# Designing a minibinder against a TonB C-terminal domain

The starting design was a helical minibinder of 74 residues, lying against a TonB C-terminal domain-containing protein from Bacteroidota. Every structure here was computed, and every effect comes from a model's assessment of the interface rather than from a measurement.

The target, possibly one domain of the full protein: MFRIMLFAAVLLLYYPAHGQKPVKLTEANEIIAFAKKQLDQGLQADGDITEFVVKKQIKGHFNVDLSFDERGKVVSVYFVDKQAPDLRTVTVFRNYLNEYSFNIKAPKGRKYKFNYDFNFN

The starting design: NRGDFDAERYDYLSREELRRFQRIFFFLYYRLGLSREASASLAEKILLEIIIILQGILASAAFDDDESEEALAQ

Structure prediction before any mutation:
Amino acid sequence: MFRIMLFAAVLLLYYPAHGQKPVKLTEANEIIAFAKKQLDQGLQADGDITEFVVKKQIKGHFNVDLSFDERGKVVSVYFVDKQAPDLRTVTVFRNYLNEYSFNIKAPKGRKYKFNYDFNFN
Amino acid sequence: NRGDFDAERYDYLSREELRRFQRIFFFLYYRLGLSREASASLAEKILLEIIIILQGILASAAFDDDESEEALAQ
């Protein structure tokens, strides 16, 4: 008897990823404002970004240019300015941001870009 | 310690980044004769600067043409 316990792994993995329905937006300024607000919320004491940076002990100031596609997936991360960076901190945070997604649906055919300043004590 | 350097310490690097680190580290350690710790520390700083420069080049290219073109658009 061969049994694949895949149903348990799927249940555990998929549910957090299915959190919220994406917000449909069509105006670029609203799309960028939503993305900034999601970052602001993720940086609250209980936010997802805060949880990650505490867990990984990320410190420093990061001025970042972010670009994302119509599905809200980050496609480009550029650190414009940062203080006291080390290889681990920069690459760990970059890798996190490269996999980050905004809960948004936007018009196809362009990338949405903006600058954001992360400040981690 | 048995490996030339502790690859698990750099598990956050991509394969390409790790190979680039190794080349820099081995140059500093074997050709310049720096200590293991100094070679690792300096290789980390050098690799970080390379990563920042490459990110700037890639970001500049991505921001310049993505809004007007699908790469395969025709």
């Amino acid at each position: 008897m061969f049994r694949i316990m895949l149903f348990a792994a799927v249940l555990l993995l998929y549910y957090p990823a299915h959190g919220q329905k994406p917000v449909k937006l069509t105006e670029a300024n609203e799309i960028i404002a939503f993305a900034k607000k999601q970052l602001d919320q993720g940086l609250q004491a209980d936010g997802d970004i805060t949880e990650f940076v505490v867990k990984k002990q990320i410190k420093g100031h990061f001025n970042v240019d972010l670009s994302f596609d119509e599905r809200g997936k980050v496609v480009s991360v550029y650190f414009v300015d940062k203080q006291a960076p080390d290889l681990r901190t920069v690459t760990v945070f970059r890798n996190y941001l490269n996999e980050y997604s905004f809960n948004i649906k936007a018009p196809k055919g362009r990338k949405y870009k903006f600058n954001y300043d992360f400040n981690f004590n | 310690n048995r490996g030339d350097f502790d690859a698990e310490r750099y598990d956050y690097l991509s394969r390409e980044e790790l190979r680039r680190f190794q080349r820099i580290f081995f140059f500093l350690y074997y050709r310049l004769g720096l200590s293991r710790e100094a070679s690792a520390s300096l290789a980390e700083k050098i690799l970080l600067e390379i990563i920042i420069i490459l990110q700037g080049i890639l970001a500049s290219a991505a921001f310049d043409d993505d809004e007007s073109e699908e790469a395969l658009a025709q």

The binder's Tyr12, Leu13, Glu44, Leu47 and Leu48 gathered around Leu87 on a target helix, while its Glu17 and Gln55 met target Arg94. Along its second helix, Ile52 reached target Lys82 and Ala59 reached target Tyr78. The following loop lay against the target's Ser67, Arg110, Lys111 and Lys113. Each new design was made by mutating the best binder so far, called the template.

1. Taken alone, Leu58Lys was predicted to bind about as tightly as the template. The leucine, on the second helix, had no lasting contact, and the lysine only grazed target Val75, so there was probably little to gain or lose.

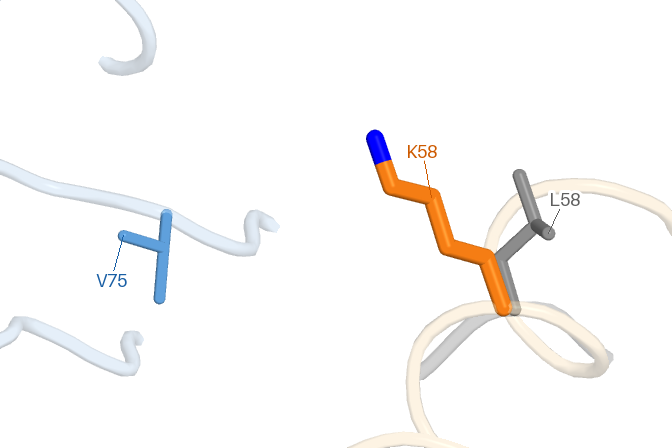
Leu58Lys beside target Val75, with the old side chain gray, the new one orange and target residues blue. These views use one predicted model apiece and draw its polar contacts as dashes; the discussion ignores those that don't recur across predictions.

2. The binder was changed by Glu67Gln, with no net effect on predicted binding. This loop glutamate had formed a salt bridge with target Arg110. Glutamine gave that up, lay against target Ala28, Arg110 and Tyr112, and paired its backbone with target Lys111 and Lys113. Loss and gain may have cancelled.

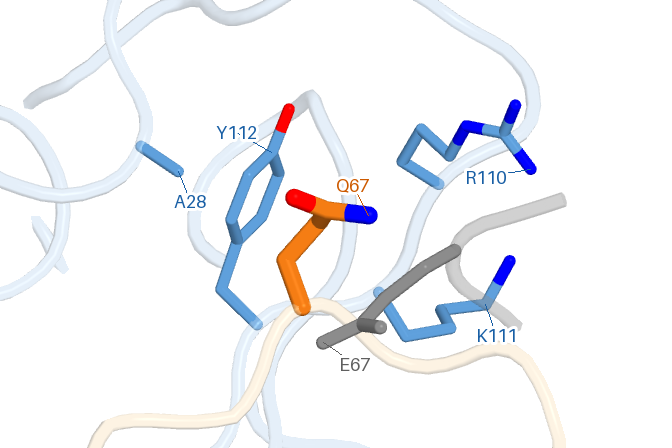
Glu67Gln among target Ala28, Arg110, Lys111 and Tyr112, with the old binder laid onto the new pose.

3. As for Leu13Glu, it greatly weakened predicted affinity. The loop leucine had rested on target Leu87 and Thr91, and the mutant could not be placed with confidence. A carboxylate probably paid too much to shed water against that largely nonpolar surface.

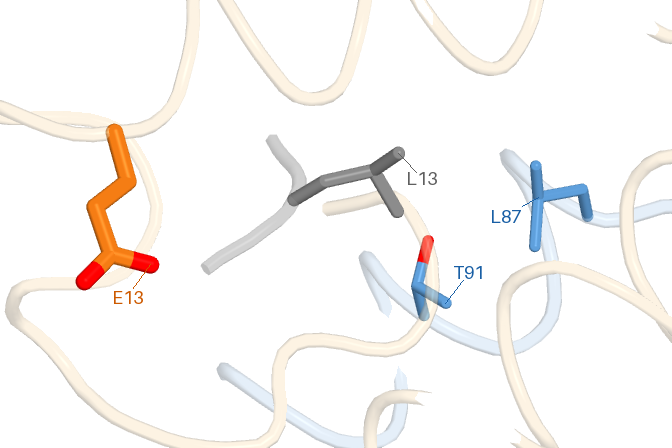
Leu13Glu, laid onto the template's pose, beside target Leu87 and Thr91.

4. For Glu17Ser/Glu44Phe, the computed call was far worse. Glu17, on the first helix, had formed a salt bridge with target Arg94, and Glu44, on the second, had touched target Leu87. No reliable pose remained. Either the lost charge pair or the added bulk could have been responsible.

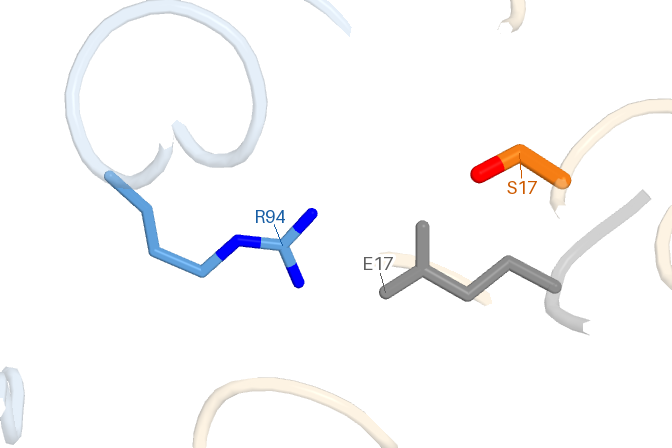
Glu17Ser, laid onto the template's pose, facing target Arg94.

5. With Tyr12Val/Ala59Ile, the binder's modelled hold loosened sharply, and its placement became uncertain. Tyr12 had covered target Leu87, Arg88, Thr91 and Val92, with a backbone hydrogen bond to target Asn95, while Ala59 had met target Tyr78. Valine may have been too small to replace the ring, but the mutations were not separated.

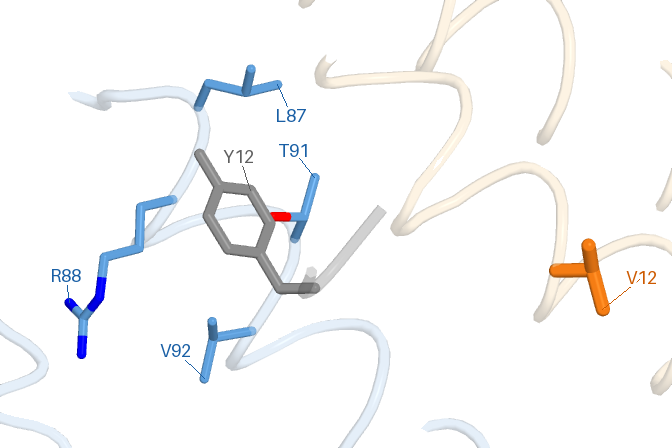
Tyr12Val, laid onto the template's pose, against target Leu87, Arg88, Thr91 and Val92.

6. Once Phe63His was in the sequence, expected affinity was about unchanged. The loop phenylalanine had leaned on target Ser67 and Lys113, whereas histidine found no settled partner. That packing apparently contributed little.

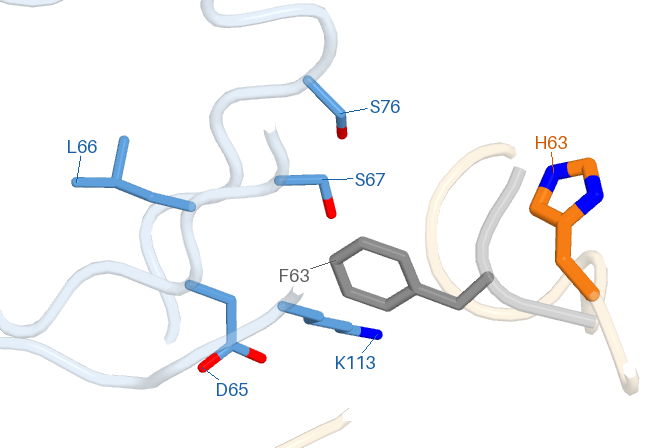
Phe63His near target Asp65, Leu66, Ser67, Ser76 and Lys113.

7. On its own, Phe63Trp was predicted to bind much like the template. The larger ring kept target Lys113 but left target Ser67, and binder Leu72 picked up target Asn29. Extra aromatic surface here seemed to offer no advantage.

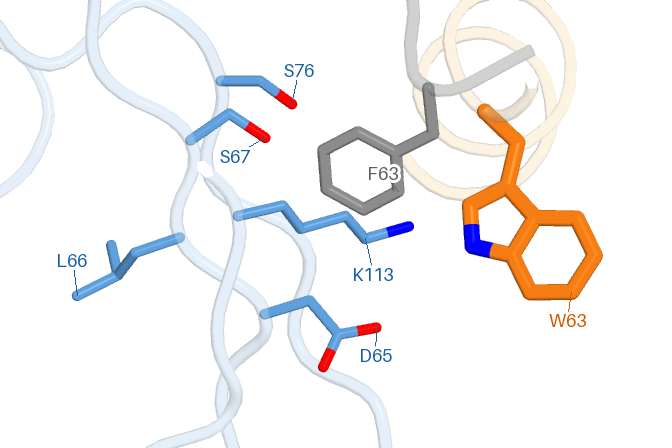
Phe63Trp near target Asp65, Leu66, Ser67, Ser76 and Lys113.

8. The binder was given Ile51Leu, and no clear change in modelled binding followed. From the second helix, both isomers only brushed target Leu87, Thr91 and Arg94, which may be why their shape hardly mattered. Binder Glu69 also reached target Ile32, without evident benefit.

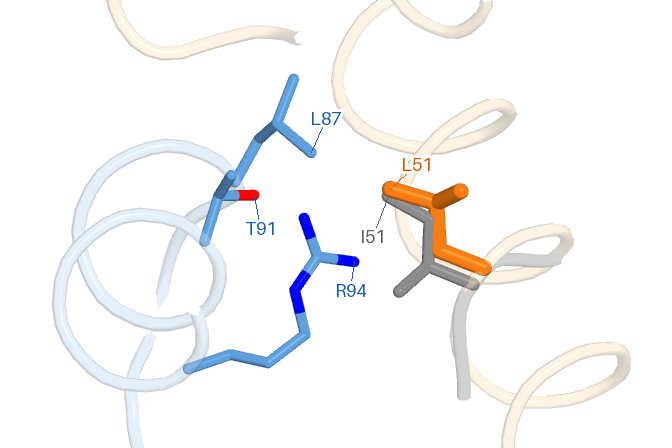
Ile51Leu opposite target Leu87, Thr91 and Arg94.

9. As for Gln55Glu/Phe63Tyr, it left predicted affinity about where it was. Glutamate turned the glutamine's packing against target Arg94 into a salt bridge, while tyrosine lost the phenylalanine's contacts with target Ser67 and Lys113. The charge pair may only have repaid the cost of displacing water.

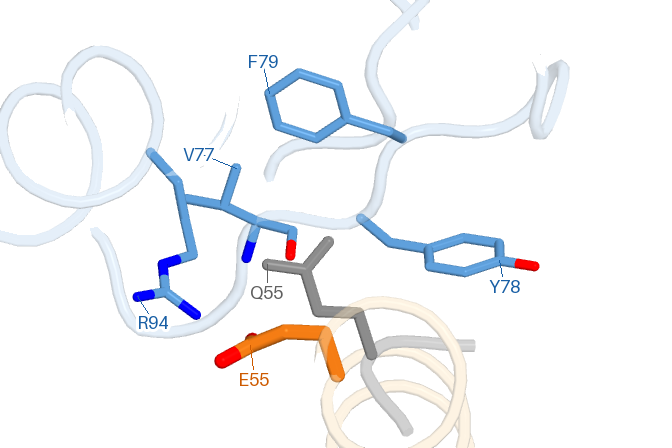
Gln55Glu beside target Val77, Tyr78, Phe79 and Arg94.

10. For Glu44Arg/Leu47Val, the prediction was far worse, with no trustworthy pose. Both original residues had pressed on target Leu87 from the second helix. Arginine reversed a charge, and valine is shorter than leucine and less comfortable in a helix; either might have unsettled this patch.

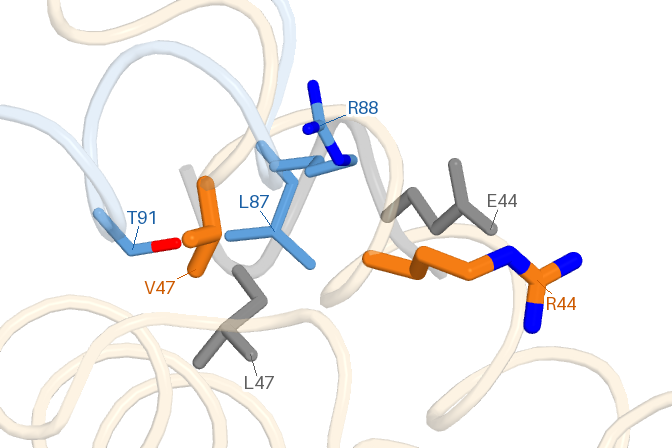
Glu44Arg/Leu47Val, laid onto the template's pose, near target Leu87, Arg88 and Thr91.

11. With Ala59Trp/Phe63Ile/Glu67Tyr, the predicted hold tightened, and this design became the template. Where alanine had reached only target Tyr78, tryptophan also spread over Asp65, Leu66, Ser67, Ser76 and Lys113 on the target's strands. Ile63 lost the phenylalanine's contacts, while binder Asp66 gained target Lys113. Tyr67 traded the salt bridge for the same packing and backbone pairing as glutamine in design 2. A broad ring plausibly suited the strand surface, but no design isolated the tryptophan's share.

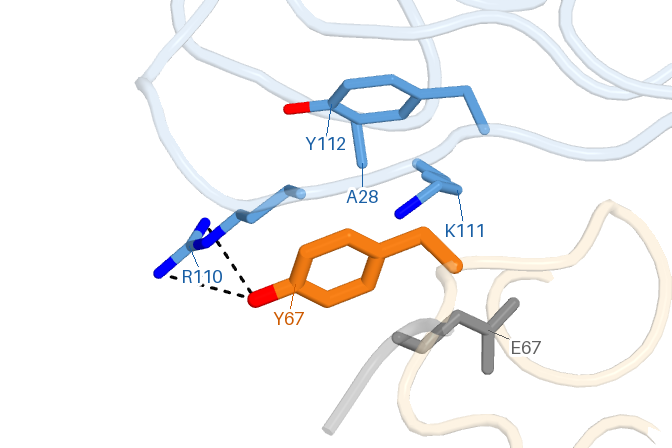
Glu67Tyr among target Ala28, Arg110, Lys111 and Tyr112, with the old binder laid onto the new pose.

12. Once Glu17Lys/Ile51Ser/Asp64Glu was in place, computed affinity was much lower and the pose unreliable. Lysine put a like charge where Glu17 had paired with target Arg94, and serine removed nonpolar bulk that had skimmed target Leu87, Thr91 and Arg94. Binder Asp64, in the loop, had no regular partner. Repulsion was a plausible cause, though not an isolated one.

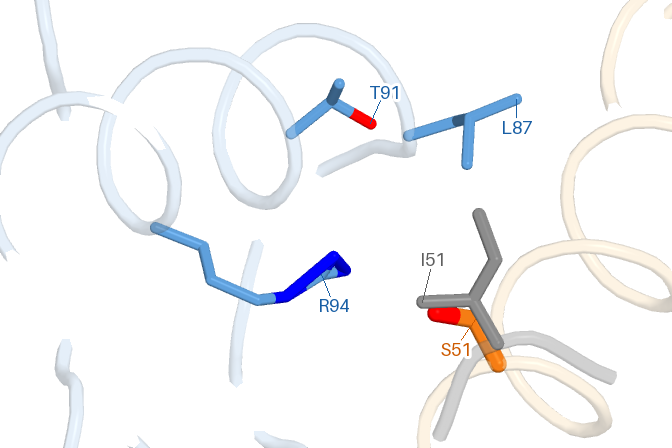
Ile51Ser opposite target Leu87, Thr91 and Arg94.

13. Taken as a set, Glu44Asp/Leu47Glu/Leu72Arg was predicted to bind less tightly than the template. Binder positions 44 and 47 still touched target Leu87, but arginine on the third helix lost the leucine's packing against target Ala28 and Asn29. That loss, or the added charge beside target Leu87, could explain the decline.

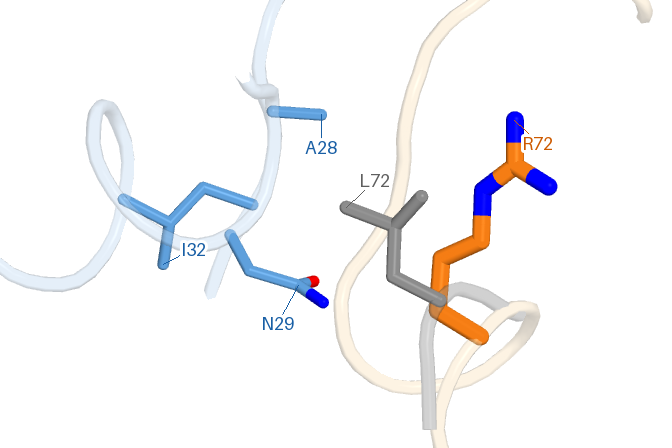
Leu72Arg near target Ala28, Asn29 and Ile32.

14. The binder was changed by Leu72Pro, and predicted binding stayed about level. Contact with target Ala28 and Asn29 vanished, as did salt bridges from binder Glu49 to target Lys82 and from binder Asp66 to target Lys113. Binder Glu69 also lost its backbone pairing with that lysine. The contacts did not explain this tolerance.

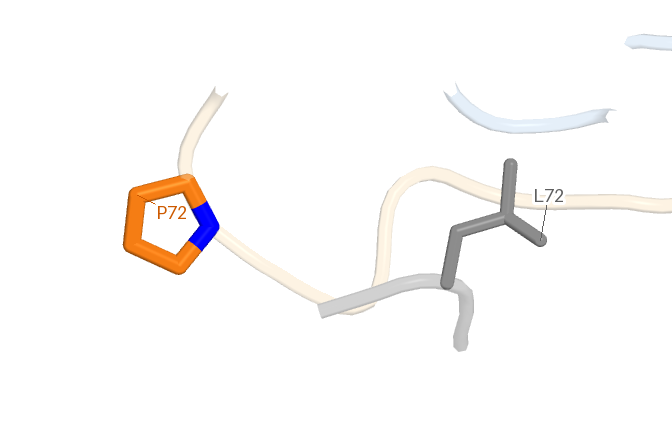
Leu72Pro, with the old binder laid onto the new pose and no target residue near enough to draw.

15. As for Tyr29Arg/Leu47Gln, it improved predicted affinity and was carried forward as the template. Neither residue at binder position 29, on the first helix, engaged the target consistently, and glutamine met target Leu87 as leucine had. Binder Phe21 gained contact with target Leu87 as binder Leu13 lost it. This repacking may have helped, but neither mutation could be credited alone.

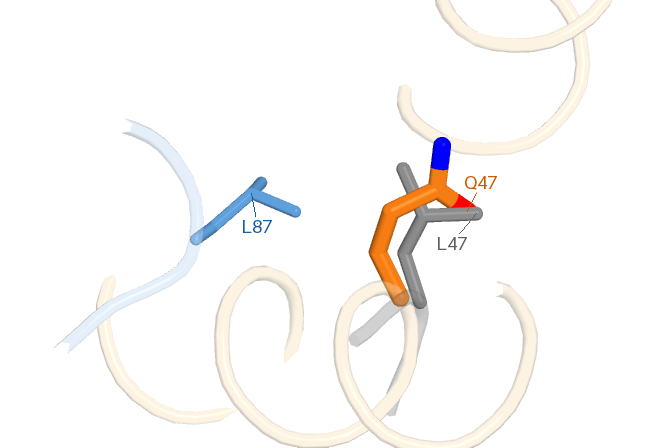
Leu47Gln against target Leu87.

16. For Tyr67Leu, the computed call was no real difference. Leucine kept the packing against target Ala28, Arg110 and Tyr112 and the backbone bonds to target Lys111 and Lys113, suggesting that the ring was dispensable. Binder Gln55 gained target Tyr78, while binder Asp65 lost its backbone hydrogen bond to target Arg110.

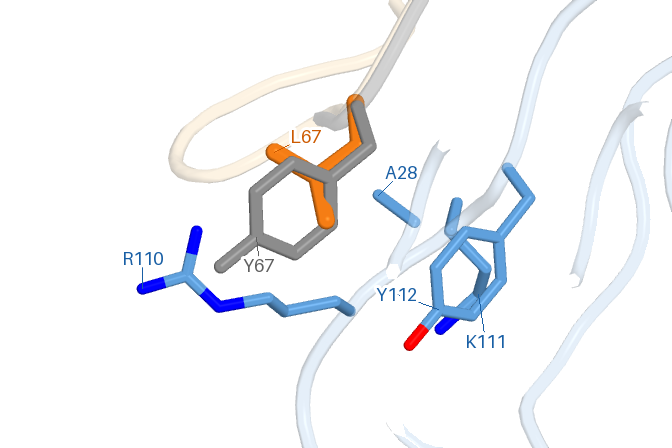
Tyr67Leu among target Ala28, Arg110, Lys111 and Tyr112.

17. With Gln55Met, the modelled hold tightened, giving a new template. Glutamine had rested on target Arg94; methionine kept that contact and added target Tyr78 and Phe79. Its flexible, nonpolar chain probably suited these aromatic neighbours better than an amide did.

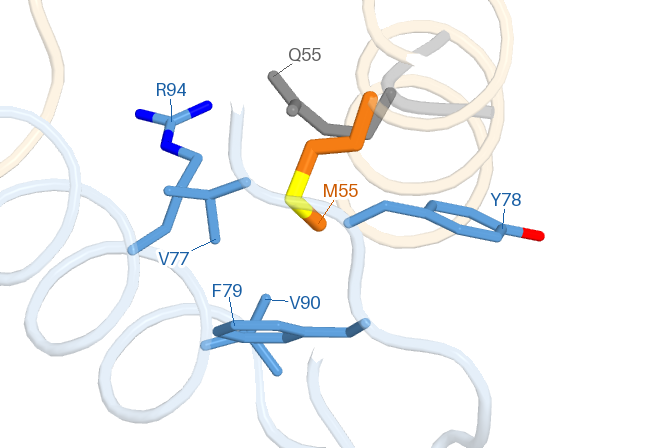
Gln55Met beside target Val77, Tyr78, Phe79, Val90 and Arg94.

18. Once Met55Glu/Asp65Met/Leu72Ile was introduced, expected affinity fell steeply. Glutamate kept target Tyr78 and formed a salt bridge with target Arg94, but lost target Phe79. Met65 lost the aspartate's packing and backbone bond to target Arg110, and Ile72 left target Ala28 and Asn29. Binder Tyr12 also lost its bond to target Asn95, and binder Leu48 left target Leu87, so the damage may have had several sources.

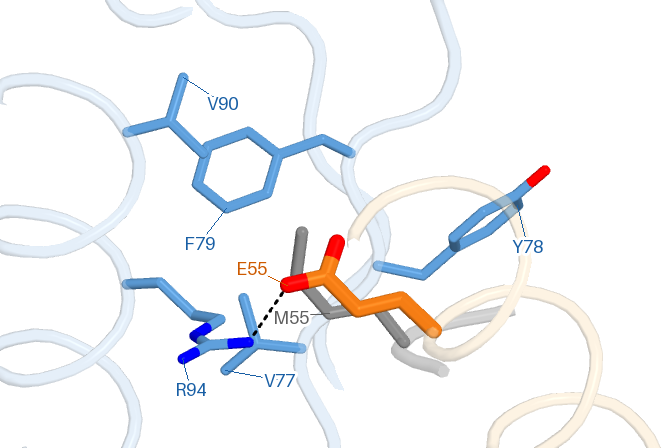
Met55Glu beside target Val77, Tyr78, Phe79, Val90 and Arg94.

19. Taken together, Met55Ile/Tyr67Val was predicted to bind far less tightly. Isoleucine lost target Phe79, and valine lost target Ala28 while keeping its backbone pairing. Binder Glu69 gained target Ile32, but the binder's Tyr12, Glu17 and Asp66 lost polar links to target Asn95, Arg94 and Lys111, respectively. Both new side chains branch near the backbone and may have lacked reach.

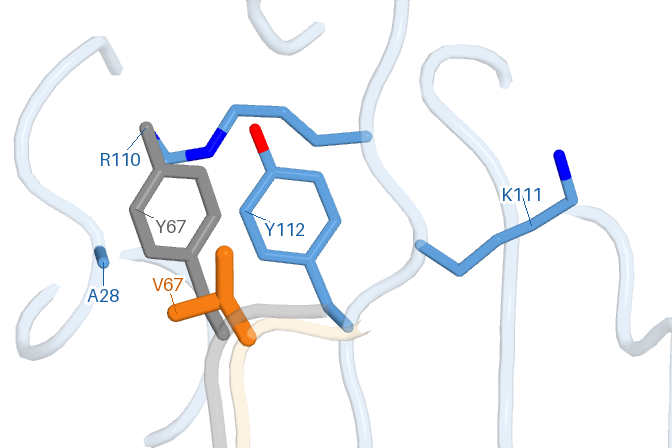
Tyr67Val among target Ala28, Arg110, Lys111 and Tyr112.

The best overall was design 17, carrying Tyr29Arg/Leu47Gln/Gln55Met/Ala59Trp/Phe63Ile/Glu67Tyr. Its interface was modelled with confidence, and it was predicted to bind far better than the starting design.

Its sequence: NRGDFDAERYDYLSREELRRFQRIFFFLRYRLGLSREASASLAEKIQLEIIIILMGILWSAAIDDDYSEEALAQ

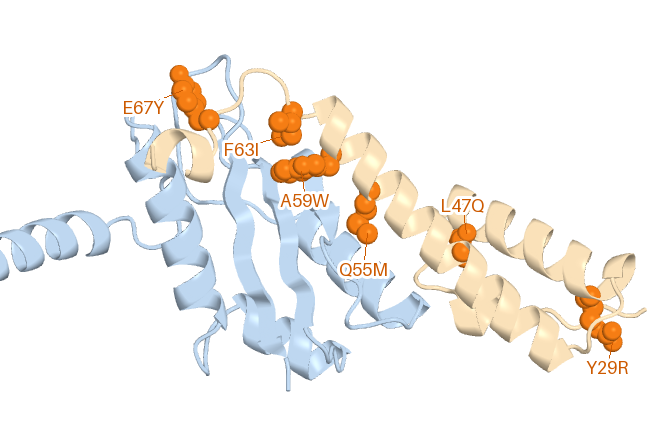
The final complex, with the target pale blue, the binder pale orange and side chains that differ from the start as orange spheres.

The predictions favored a binder that covered both the target's helix and its strands. At the helix, that meant an aromatic Tyr12 and a nonpolar Leu48 against target Leu87, leucine retained at binder position 13, and an acidic Glu17 facing target Arg94. Binder position 47 accepted leucine or neutral glutamine. At the strands, they favored a long, nonpolar methionine at binder position 55 and, as part of a combination, a broad tryptophan at 59. Tyrosine or leucine served at binder position 67, where the backbone paired with target Lys111 and Lys113.

Binder positions 58, 63 and 72 tolerated the single mutations tried. The predictions argued against glutamate at binder position 13 and, from combined mutations only, against shrinking Tyr12, removing the acid at 17, replacing Glu44, or putting short, branched side chains at 55 and 67.